# Designing a minibinder for a Nocardia DUF5655 protein

The target is a DUF5655 domain-containing protein from Nocardia, possibly just one domain of it. Its binding site spans several strands and their adjoining loops, with hydrophobic patches among polar and charged side chains.

Target sequence: MATTLTESVEARCARYIAENRFLGAEVDNHQQILLRAGSIDTIQMPRLLGELVRQELRRRRLATPTIENHETKFLTFVTRPARRDDPRPVHILSKRFKVQAIRTVQGALIPLPGPADTRRSWLEEPIGTTRPDFDTVVCVVLKAAEALPEVDRS

Starting binder, 65 residues: DHNANLRALVKARYELRKAYKKTGSKDLKKAIKFLNAAIKNQLSEIKHYIDEDTVKELEKEIAAN

Backbone model:
Amino acid sequence: MATTLTESVEARCARYIAENRFLGAEVDNHQQILLRAGSIDTIQMPRLLGELVRQELRRRRLATPTIENHETKFLTFVTRPARRDDPRPVHILSKRFKVQAIRTVQGALIPLPGPADTRRSWLEEPIGTTRPDFDTVVCVVLKAAEALPEVDRS
Amino acid sequence: DHNANLRALVKARYELRKAYKKTGSKDLKKAIKFLNAAIKNQLSEIKHYIDEDTVKELEKEIAAN
């Protein structure tokens, strides 16, 4: 990345902790930055739905760190953590049993973009600790899913 | 557990498949298709952080369910 061309994986991980409060982020044996759900949660979905979610979050002025997986084209939205006893399952359902997205369960692995990582990158970089409530993003996802093109609703 | 999301997705898919067998619902069929994509995505996210034997065990579990 042009803005961090000389930054080591360890330096990026330290900045994630110090600047973004991604508490518990660590570098693994493969030069990847990993975090377990706890200080944050995530919600992931295919790009088509994710772009609608991004539009709505921007309309609401809710800065939301967003990762793209270049292999699968899933978008990952970083949120404040759900309540510890949140009963919602990994698959987020609409009222018609449509599964549109997945959420992190407690302790789930969250890979973060890093200097050595070519598989994922930030579509929207984190700014400090700013991130929306988990419940807010779930609501946005479910509303956006109702607006999906006919192909996803048939 | 590195695999917590993946295991939860496989379990969710199994439960939706049972419901689909009872109802034939097109919405459930689409949900199962999404869960297959989500399972593939979760495997893509984690396979480079876990050993090859663990990946093989996960792939067997995914296929069995």

The structures and binding effects described here, however plausible, are computed predictions rather than measurements.

Each round applies swaps to the reference, the best design so far, and is compared with it. Swapped residues belong to the binder, and the partners they touch belong to the target.

## Helix 2 and its surroundings

Problem 1. Ala12 touches His91; Phe34 packs among Pro46, Phe74 and Val99 through Ile102; Glu45 hydrogen-bonds to Asn69, touches Pro111 and forms a salt bridge with Arg120. What follows from Ala12→Thr, Phe34→Leu and Glu45→Ile?

Solution. The variant is expected to be a much weaker binder. It finds no reliable placement on the target, so new contacts cannot be read. Losing an aromatic ring and a charge pair together may explain this.

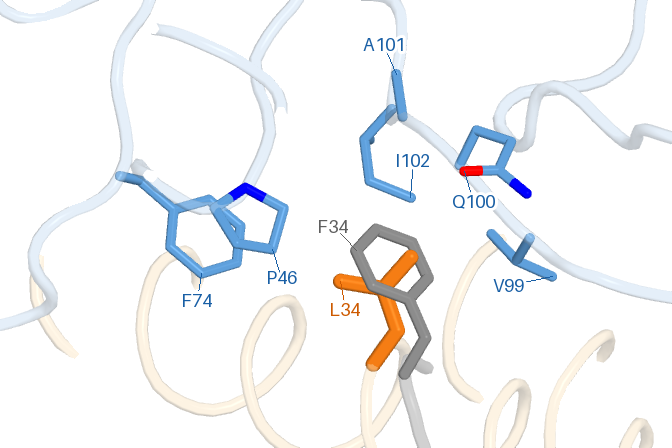
Phe34→Leu near target Pro46, Phe74 and Ile102, with the old side chain gray, the new orange and target residues blue. The close-ups each come from a single predicted structure, whose polar contacts are dashed; only those that persist from model to model count as bonds in the text.

Problem 2. Leu16 has no lasting contact, while His48 hydrogen-bonds to His30 and Arg119. How do Leu16→Tyr and His48→Tyr fare?

Solution. Predicted binding is about the same, and the reference stays. Tyr16 hydrogen-bonds to His91 and touches Val99, while Tyr48 only packs against Arg119. Gains and losses may cancel.

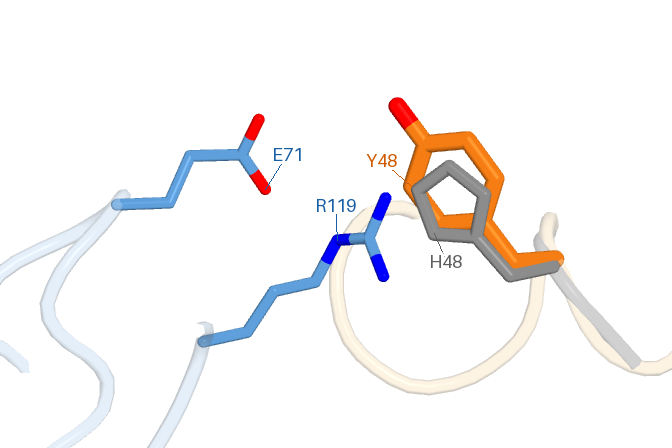
His48→Tyr beside target Glu71 and Arg119.

Problem 3. Asp1 grazes Arg36 and Gly107, Asn5 hydrogen-bonds to the backbone of Arg103 and Val105, and Ala38 sits against Phe74 and Ile102. What happens with Asp1→Trp, Asn5→Tyr and Ala38→Met?

Solution. A much weaker binder is expected. Trp1 finds no stable partner, Tyr5 keeps only the Arg103 bond, and Met38 reaches Gln44. The binder shifts, losing hydrogen bonds to Arg36 and Thr72, which suggests too much bulk at closely fitted positions.

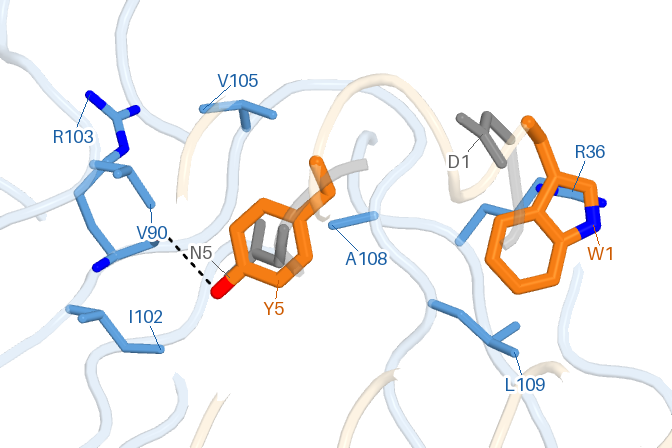
Asn5→Tyr and Asp1→Trp near target Arg36, Arg103 and Val105.

Problem 4. In helix 2, Asp27 pairs with Arg96, Lys30 brushes the target's tail, and Asn41 hydrogen-bonds to Asn69 and Thr72 beside Phe74. What do Asp27→Glu, Lys30→Ala and Asn41→His do?

Solution. This design is expected to be a stronger binder and becomes the reference, carrying all three swaps. Glu27 loses the salt bridge and Ala30 has no lasting contact. His41 hydrogen-bonds to Gln44 and Thr72 and packs against Asn69 and Phe74. A polar ring plausibly suits this mixed surface, though its effect is not isolated.

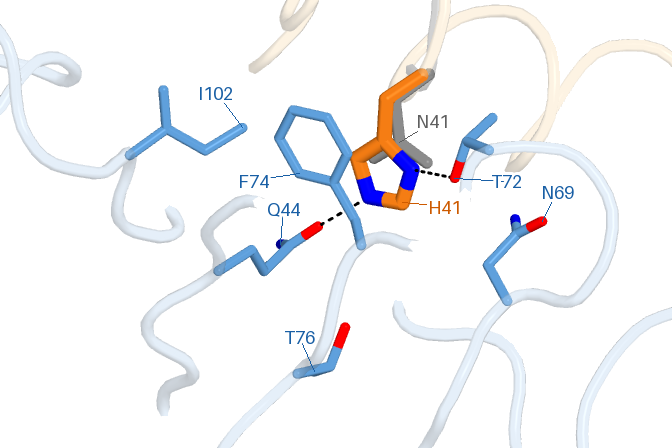
Asn41→His among target Gln44, Asn69, Thr72 and Phe74.

## Helix 1 and the rim of the site

Problem 5. Ala4 skims Val105 and Gln106, Asn5 bonds to the target backbone, and His48 bonds to Arg119. What comes of Ala4→Lys, Asn5→Thr and His48→Tyr?

Solution. A comparable binder is expected, so nothing is kept. Lys4 packs against Val105 and Tyr48 against Arg119, but Thr5 makes only glancing contact. New packing may offset the lost hydrogen bonds.

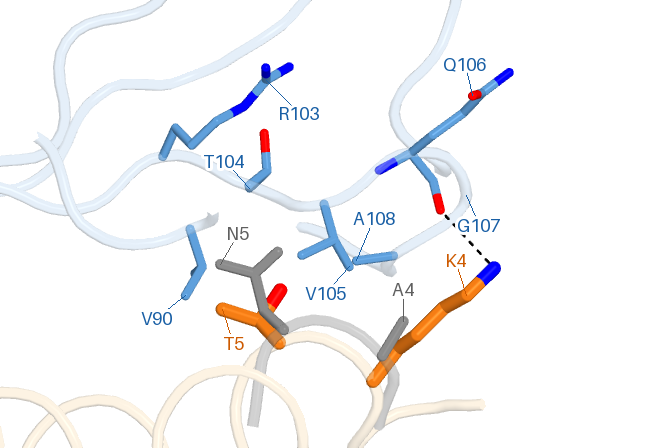
Asn5→Thr and Ala4→Lys near target Arg103, Val105 and Gln106.

Problem 6. Asn5 has its backbone partners, Ala12 now only grazes His91, and Glu27 brushes Arg96 and Phe97. How do Asn5→Ser, Ala12→Thr and Glu27→Val compare?

Solution. Expected binding hardly moves, and the reference stands. Ser5 trades its hydrogen bonds for contact with Val90, Thr12 meets His91, and Val27 meets Phe97. Thr12 is tolerated here, which points toward the other swaps in round 1.

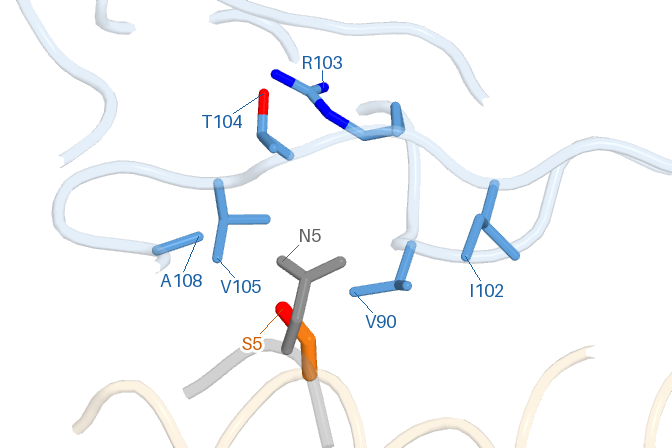
Asn5→Ser near target Val90, Arg103 and Val105.

Problem 7. Glu27 lies loosely by Arg96 and Phe97, and Ala37 just reaches Phe74. What is the effect of Glu27→Gln and Ala37→Tyr?

Solution. The result is expected to be an equally good binder and is not adopted. Gln27 touches Phe97; Tyr37 packs against Pro46 and Phe74 and bonds to the Thr72 backbone. Binder Ala38 loses Phe74, so the ring may merely replace existing packing.

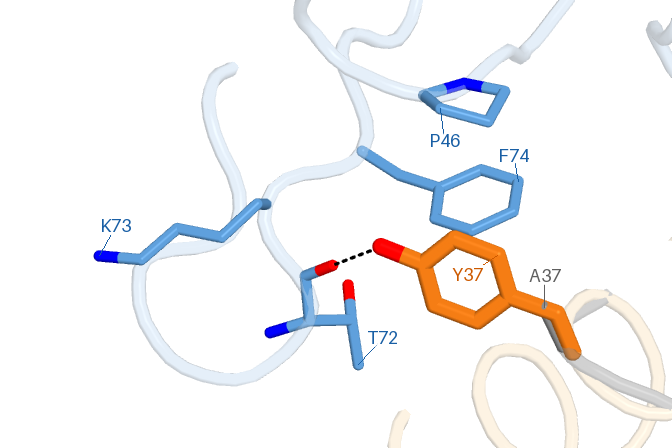
Ala37→Tyr beside target Pro46, Thr72 and Phe74.

## The face around target Phe74

Problem 8. His41 hydrogen-bonds to Gln44 and Thr72, and His48 to Arg119. What results from His41→Asn and His48→Tyr?

Solution. A weaker binder is expected. Asn41 keeps Thr72 and Phe74 but loses Gln44 and Asn69, while Tyr48 rests against Arg119. Since Tyr48 appeared in two neutral rounds, losing the ring at 41 is the likelier cause.

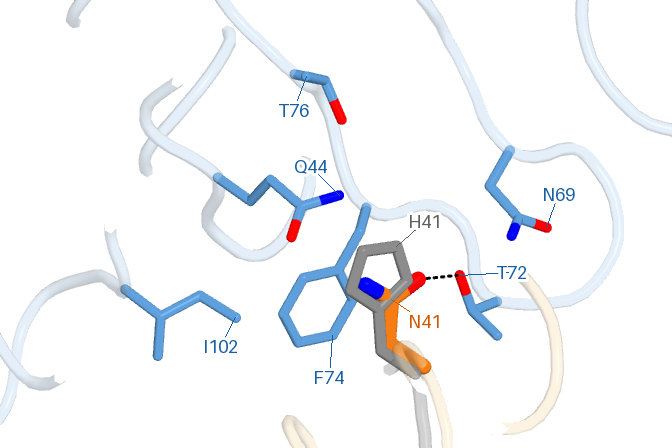
His41→Asn among target Gln44, Asn69, Thr72 and Phe74.

Problem 9. Ala4 skims Val105, Ala12 grazes His91, and His41 links Gln44 with Thr72. What about Ala4→Lys, Ala12→Val and His41→Pro?

Solution. This variant is expected to bind far more weakly. Lys4 brings a positive charge near the like-charged Arg36, Val12 touches His91, and Pro41 retains only packing with Thr72. Binder Ala38 loses Phe74 and Ile102. Proline cannot donate hydrogen bonds and may distort helix 2.

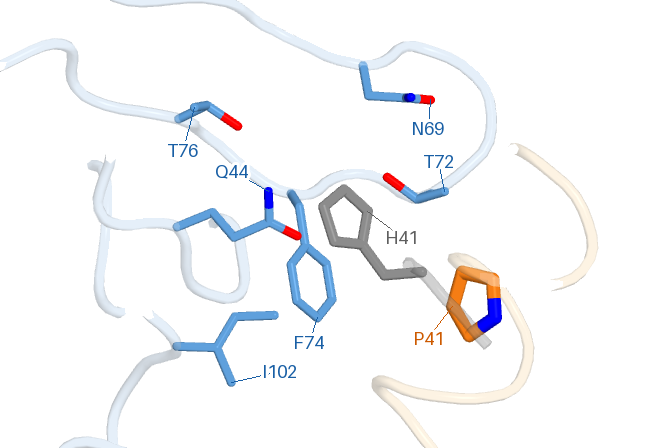
His41→Pro near target Gln44, Thr72 and Phe74.

Problem 10. Ala12 lies by His91, Phe34 packs against Pro46, Val99, Gln100 and Ala101, and Ser44 hydrogen-bonds to Glu71. How do Ala12→Asp, Phe34→Ile and Ser44→Ala fare?

Solution. Together they give what is expected to be a much weaker binder. Asp12 touches His91, Ile34 reaches only Gln100, and Ala44 has no hydroxyl to offer Glu71. Isoleucine probably underfills the phenylalanine's site, though the other swaps may contribute.

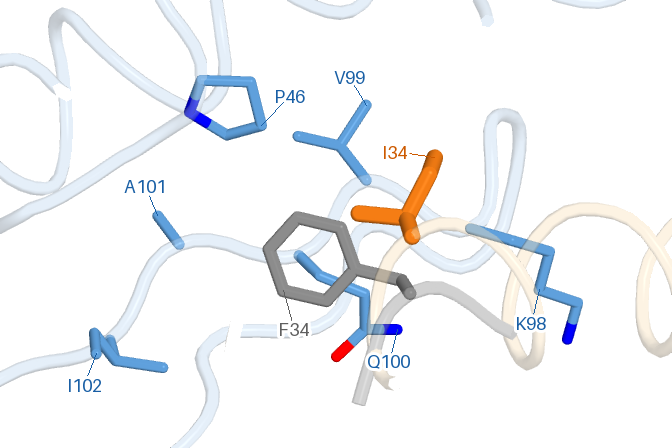
Phe34→Ile near target Pro46, Val99, Gln100 and Ala101.

Problem 11. Asn5 bonds to the target backbone and Ala38 touches Phe74 and Ile102. Tyr49 packs against Leu34, Leu109 and Pro111 and hydrogen-bonds to Gln32 and Arg120. What follows from Asn5→Leu, Ala38→Trp and Tyr49→Ile?

Solution. Predicted binding falls steeply. Leu5 touches only Ile102, and Ile49 only target Leu34. Trp38 spreads from Gln44 to Ile102, but binder Phe34 loses Pro46 and Gln100, suggesting that the large ring crowds its neighbor.

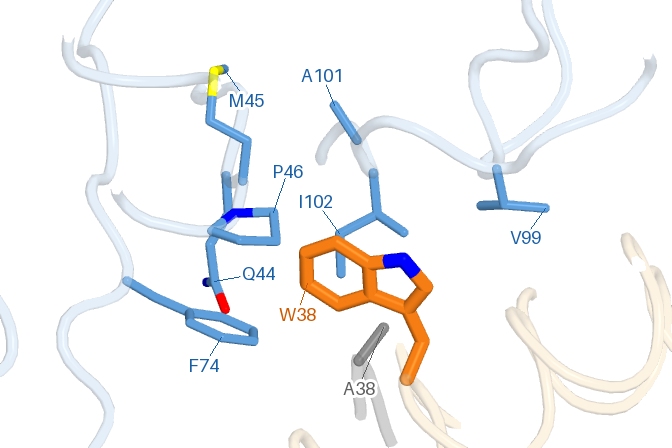
Ala38→Trp among target Gln44, Pro46, Phe74 and Ile102.

## The binder's loops and their neighbors

Problem 12. Leu9 packs against Val90 and Ile102, Glu27 brushes Arg96, and Tyr49 covers the Leu109 patch while bonding to Gln32 and Arg120. What do Leu9→Thr, Glu27→Lys and Tyr49→Phe do?

Solution. The design is expected to be a similar binder, leaving the reference unchanged. Thr9 and Lys27 make only faint contact. Phe49 loses both hydrogen bonds but keeps the packing, so the ring seems to matter more than the hydroxyl.

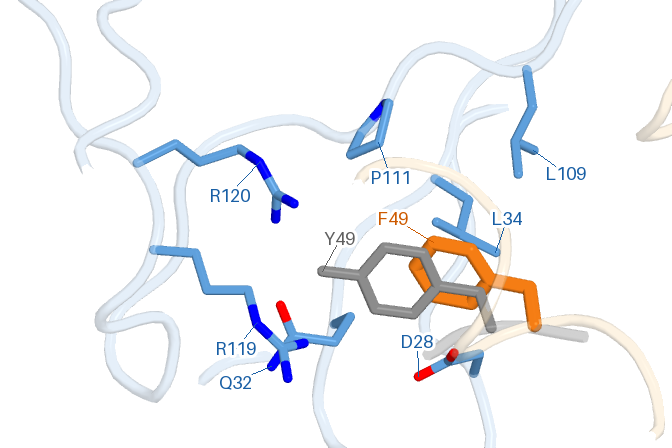
Tyr49→Phe among target Gln32, Leu34, Leu109 and Pro111.

Problem 13. Ala31 touches Val99, Phe34 sits between Pro46 and Ala101, and Tyr49 lies across Leu34, Leu109 and Pro111. What comes of Ala31→Val, Phe34→Tyr and Tyr49→Gln?

Solution. Here a weaker binder is expected. Val31 touches Leu93 and Phe97 instead, and Tyr34 keeps only Gln100. Gln49 bonds to Asp28 but leaves Leu109 and Pro111. Reduced packing at both aromatic positions probably outweighs that bond.

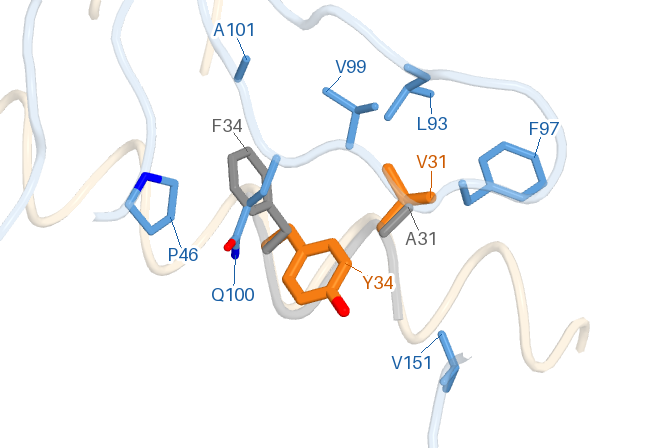
Phe34→Tyr and Ala31→Val near target Pro46, Phe97 and Val99.

Problem 14. Asn5 hydrogen-bonds to the Arg103 and Val105 backbone, and His48 to Arg119. What happens with Asn5→Thr and His48→Tyr alone?

Solution. The pair is expected to make a stronger binder, and both swaps enter the new reference. Thr5 bonds to the Val105 backbone and Tyr48 packs against Arg119. Binder His2 gains a backbone-to-backbone hydrogen bond with Leu109, and binder Ala4 settles against Val105, so helix 1 may seat better. Round 5 differed only by Lys4, which apparently cancels the gain.

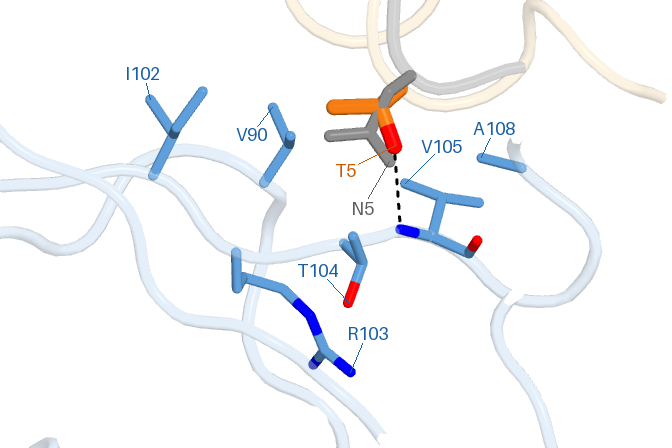
Asn5→Thr near target Arg103, Thr104 and Val105.

Problem 15. Glu27 skims Arg96, Ser44 now hydrogen-bonds to Asn69 and Glu71, and Tyr49 covers its patch and bonds to Arg120. How do Glu27→Tyr, Ser44→Ile and Tyr49→Lys compare?

Solution. The expectation is a much weaker binder. Tyr27 bonds to Arg96, but Ile44 loses both serine bonds, despite a backbone bond to Arg119, and Lys49 holds no lasting contact. Lysine likely suits neither the hydrophobic patch nor the nearby arginines.

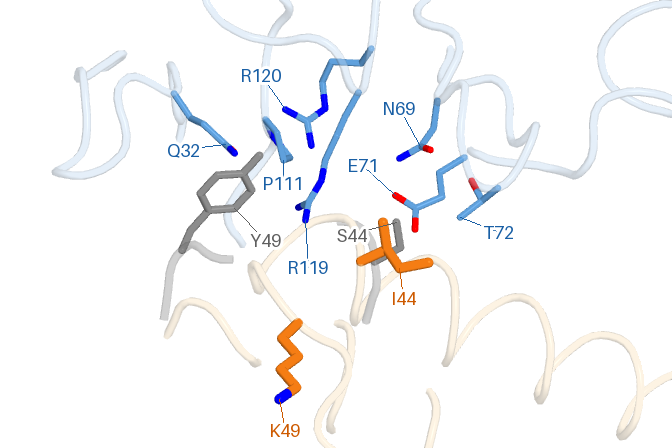
Ser44→Ile and Tyr49→Lys near target Asn69, Glu71, Pro111 and Arg120.

Problem 16. His2 hydrogen-bonds to Arg36 and the Leu109 backbone, Ser44 bonds to Asn69 and Glu71, and Ile46 touches Leu109. What results from His2→Phe, Ser44→His and Ile46→Tyr?

Solution. This one is expected to be a far weaker binder. Phe2 keeps only packing with Leu109, and His44 holds Glu71 but loses Asn69. Tyr46 adds Pro111 and a bond to the Leu109 backbone, which seems insufficient to replace the lost polar contacts.

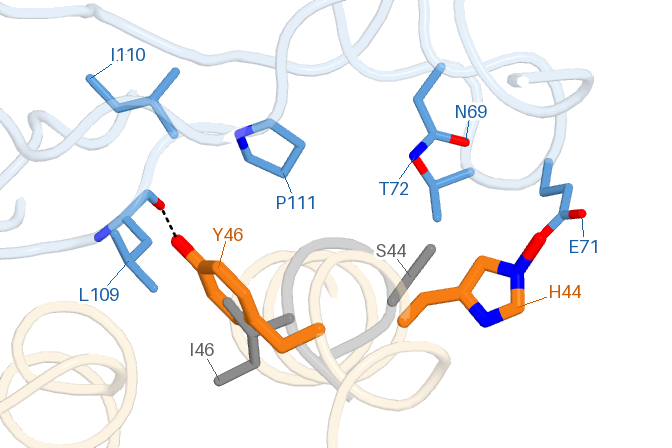
Ser44→His and Ile46→Tyr near target Asn69, Glu71, Leu109 and Pro111.

Problem 17. Ala4 rests against Val105 and Tyr48 against Arg119. What is the effect of Ala4→Lys and Tyr48→His?

Solution. The design is expected to be a weaker binder, although His48 regains its Arg119 hydrogen bond. Lys4 makes only slight contact, and binder His2 loses its backbone bond with Leu109. This fits the earlier suspicion about Lys4, but either swap could contribute.

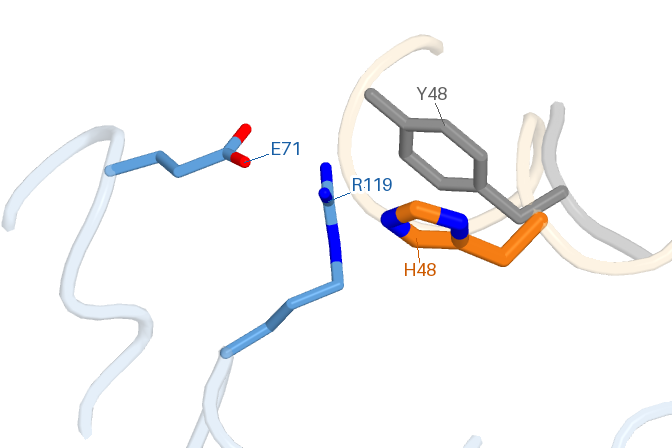
Tyr48→His beside target Glu71 and Arg119.

Problem 18. Leu16 has no lasting partner, and Ile46 touches Leu109. What do Leu16→Tyr and Ile46→Phe bring?

Solution. An equivalent binder is expected, and the reference holds. Tyr16 packs against His91 and Val99, and Phe46 adds Pro111. However, binder His2 loses its backbone bond and binder Lys47 approaches the like-charged Arg119, possibly offsetting the extra packing.

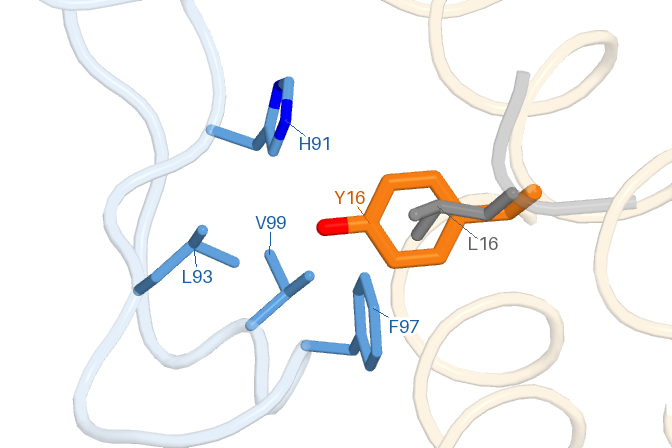
Leu16→Tyr near target His91 and Val99.

Problem 19. Ala30 has no lasting contact, Glu45 bonds to Asn69 and pairs with Arg120, and Tyr49 covers Leu34, Leu109 and Pro111. How do Ala30→Ile, Glu45→Ser and Tyr49→Glu fare?

Solution. They are expected to yield a weaker binder. Ile30 finds no partner, and Ser45 keeps Asn69 but trades the salt bridge for a backbone bond to Arg120. Glu49 gives up the ring's packing and sits near Asp28, where repulsion is likely.

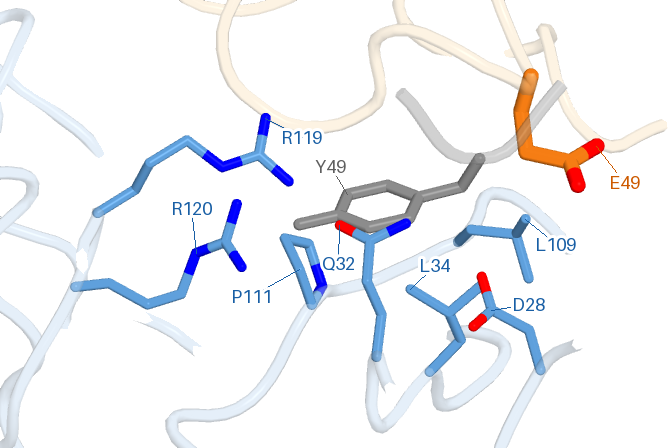
Tyr49→Glu near target Asp28, Leu34, Leu109 and Pro111.

## The complete interface

The best design comes from round 14. It carries Asn5→Thr, Asp27→Glu, Lys30→Ala, Asn41→His and His48→Tyr, and is expected to be a stronger binder than the starting design, with a confidently modelled interface.

Final sequence: DHNATLRALVKARYELRKAYKKTGSKELKAAIKFLNAAIKHQLSEIKYYIDEDTVKELEKEIAAN

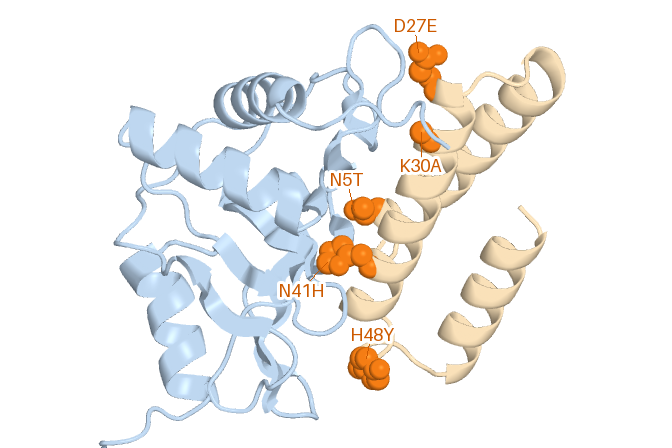
The final complex, with the target pale blue, the binder pale orange and side chains that differ from the start as orange spheres.

Because swaps came in groups, individual preferences are inferences. The predictions favor two aromatic anchors on the binder: phenylalanine at 34, against target Pro46 and Val99 through Ile102, and tyrosine or phenylalanine at 49, over target Leu34, Leu109 and Pro111. Between them, they favor His41 for target Gln44, Thr72 and Phe74, Ser44 for Asn69 and Glu71, and Glu45 for Arg120, with Tyr48 against Arg119.

At the binder's amino end, they favor His2 for target Arg36 and Leu109, with small Ala4 and Thr5 beside Val105. Binder position 27 accepts varied chemistry, and rings at 16, 37 and 46 bring no clear predicted gain. The predictions argue against bulk at binder positions 5 and 38, lysine at 4, proline at 41, and a charged or other nonaromatic side chain at 34 or 49.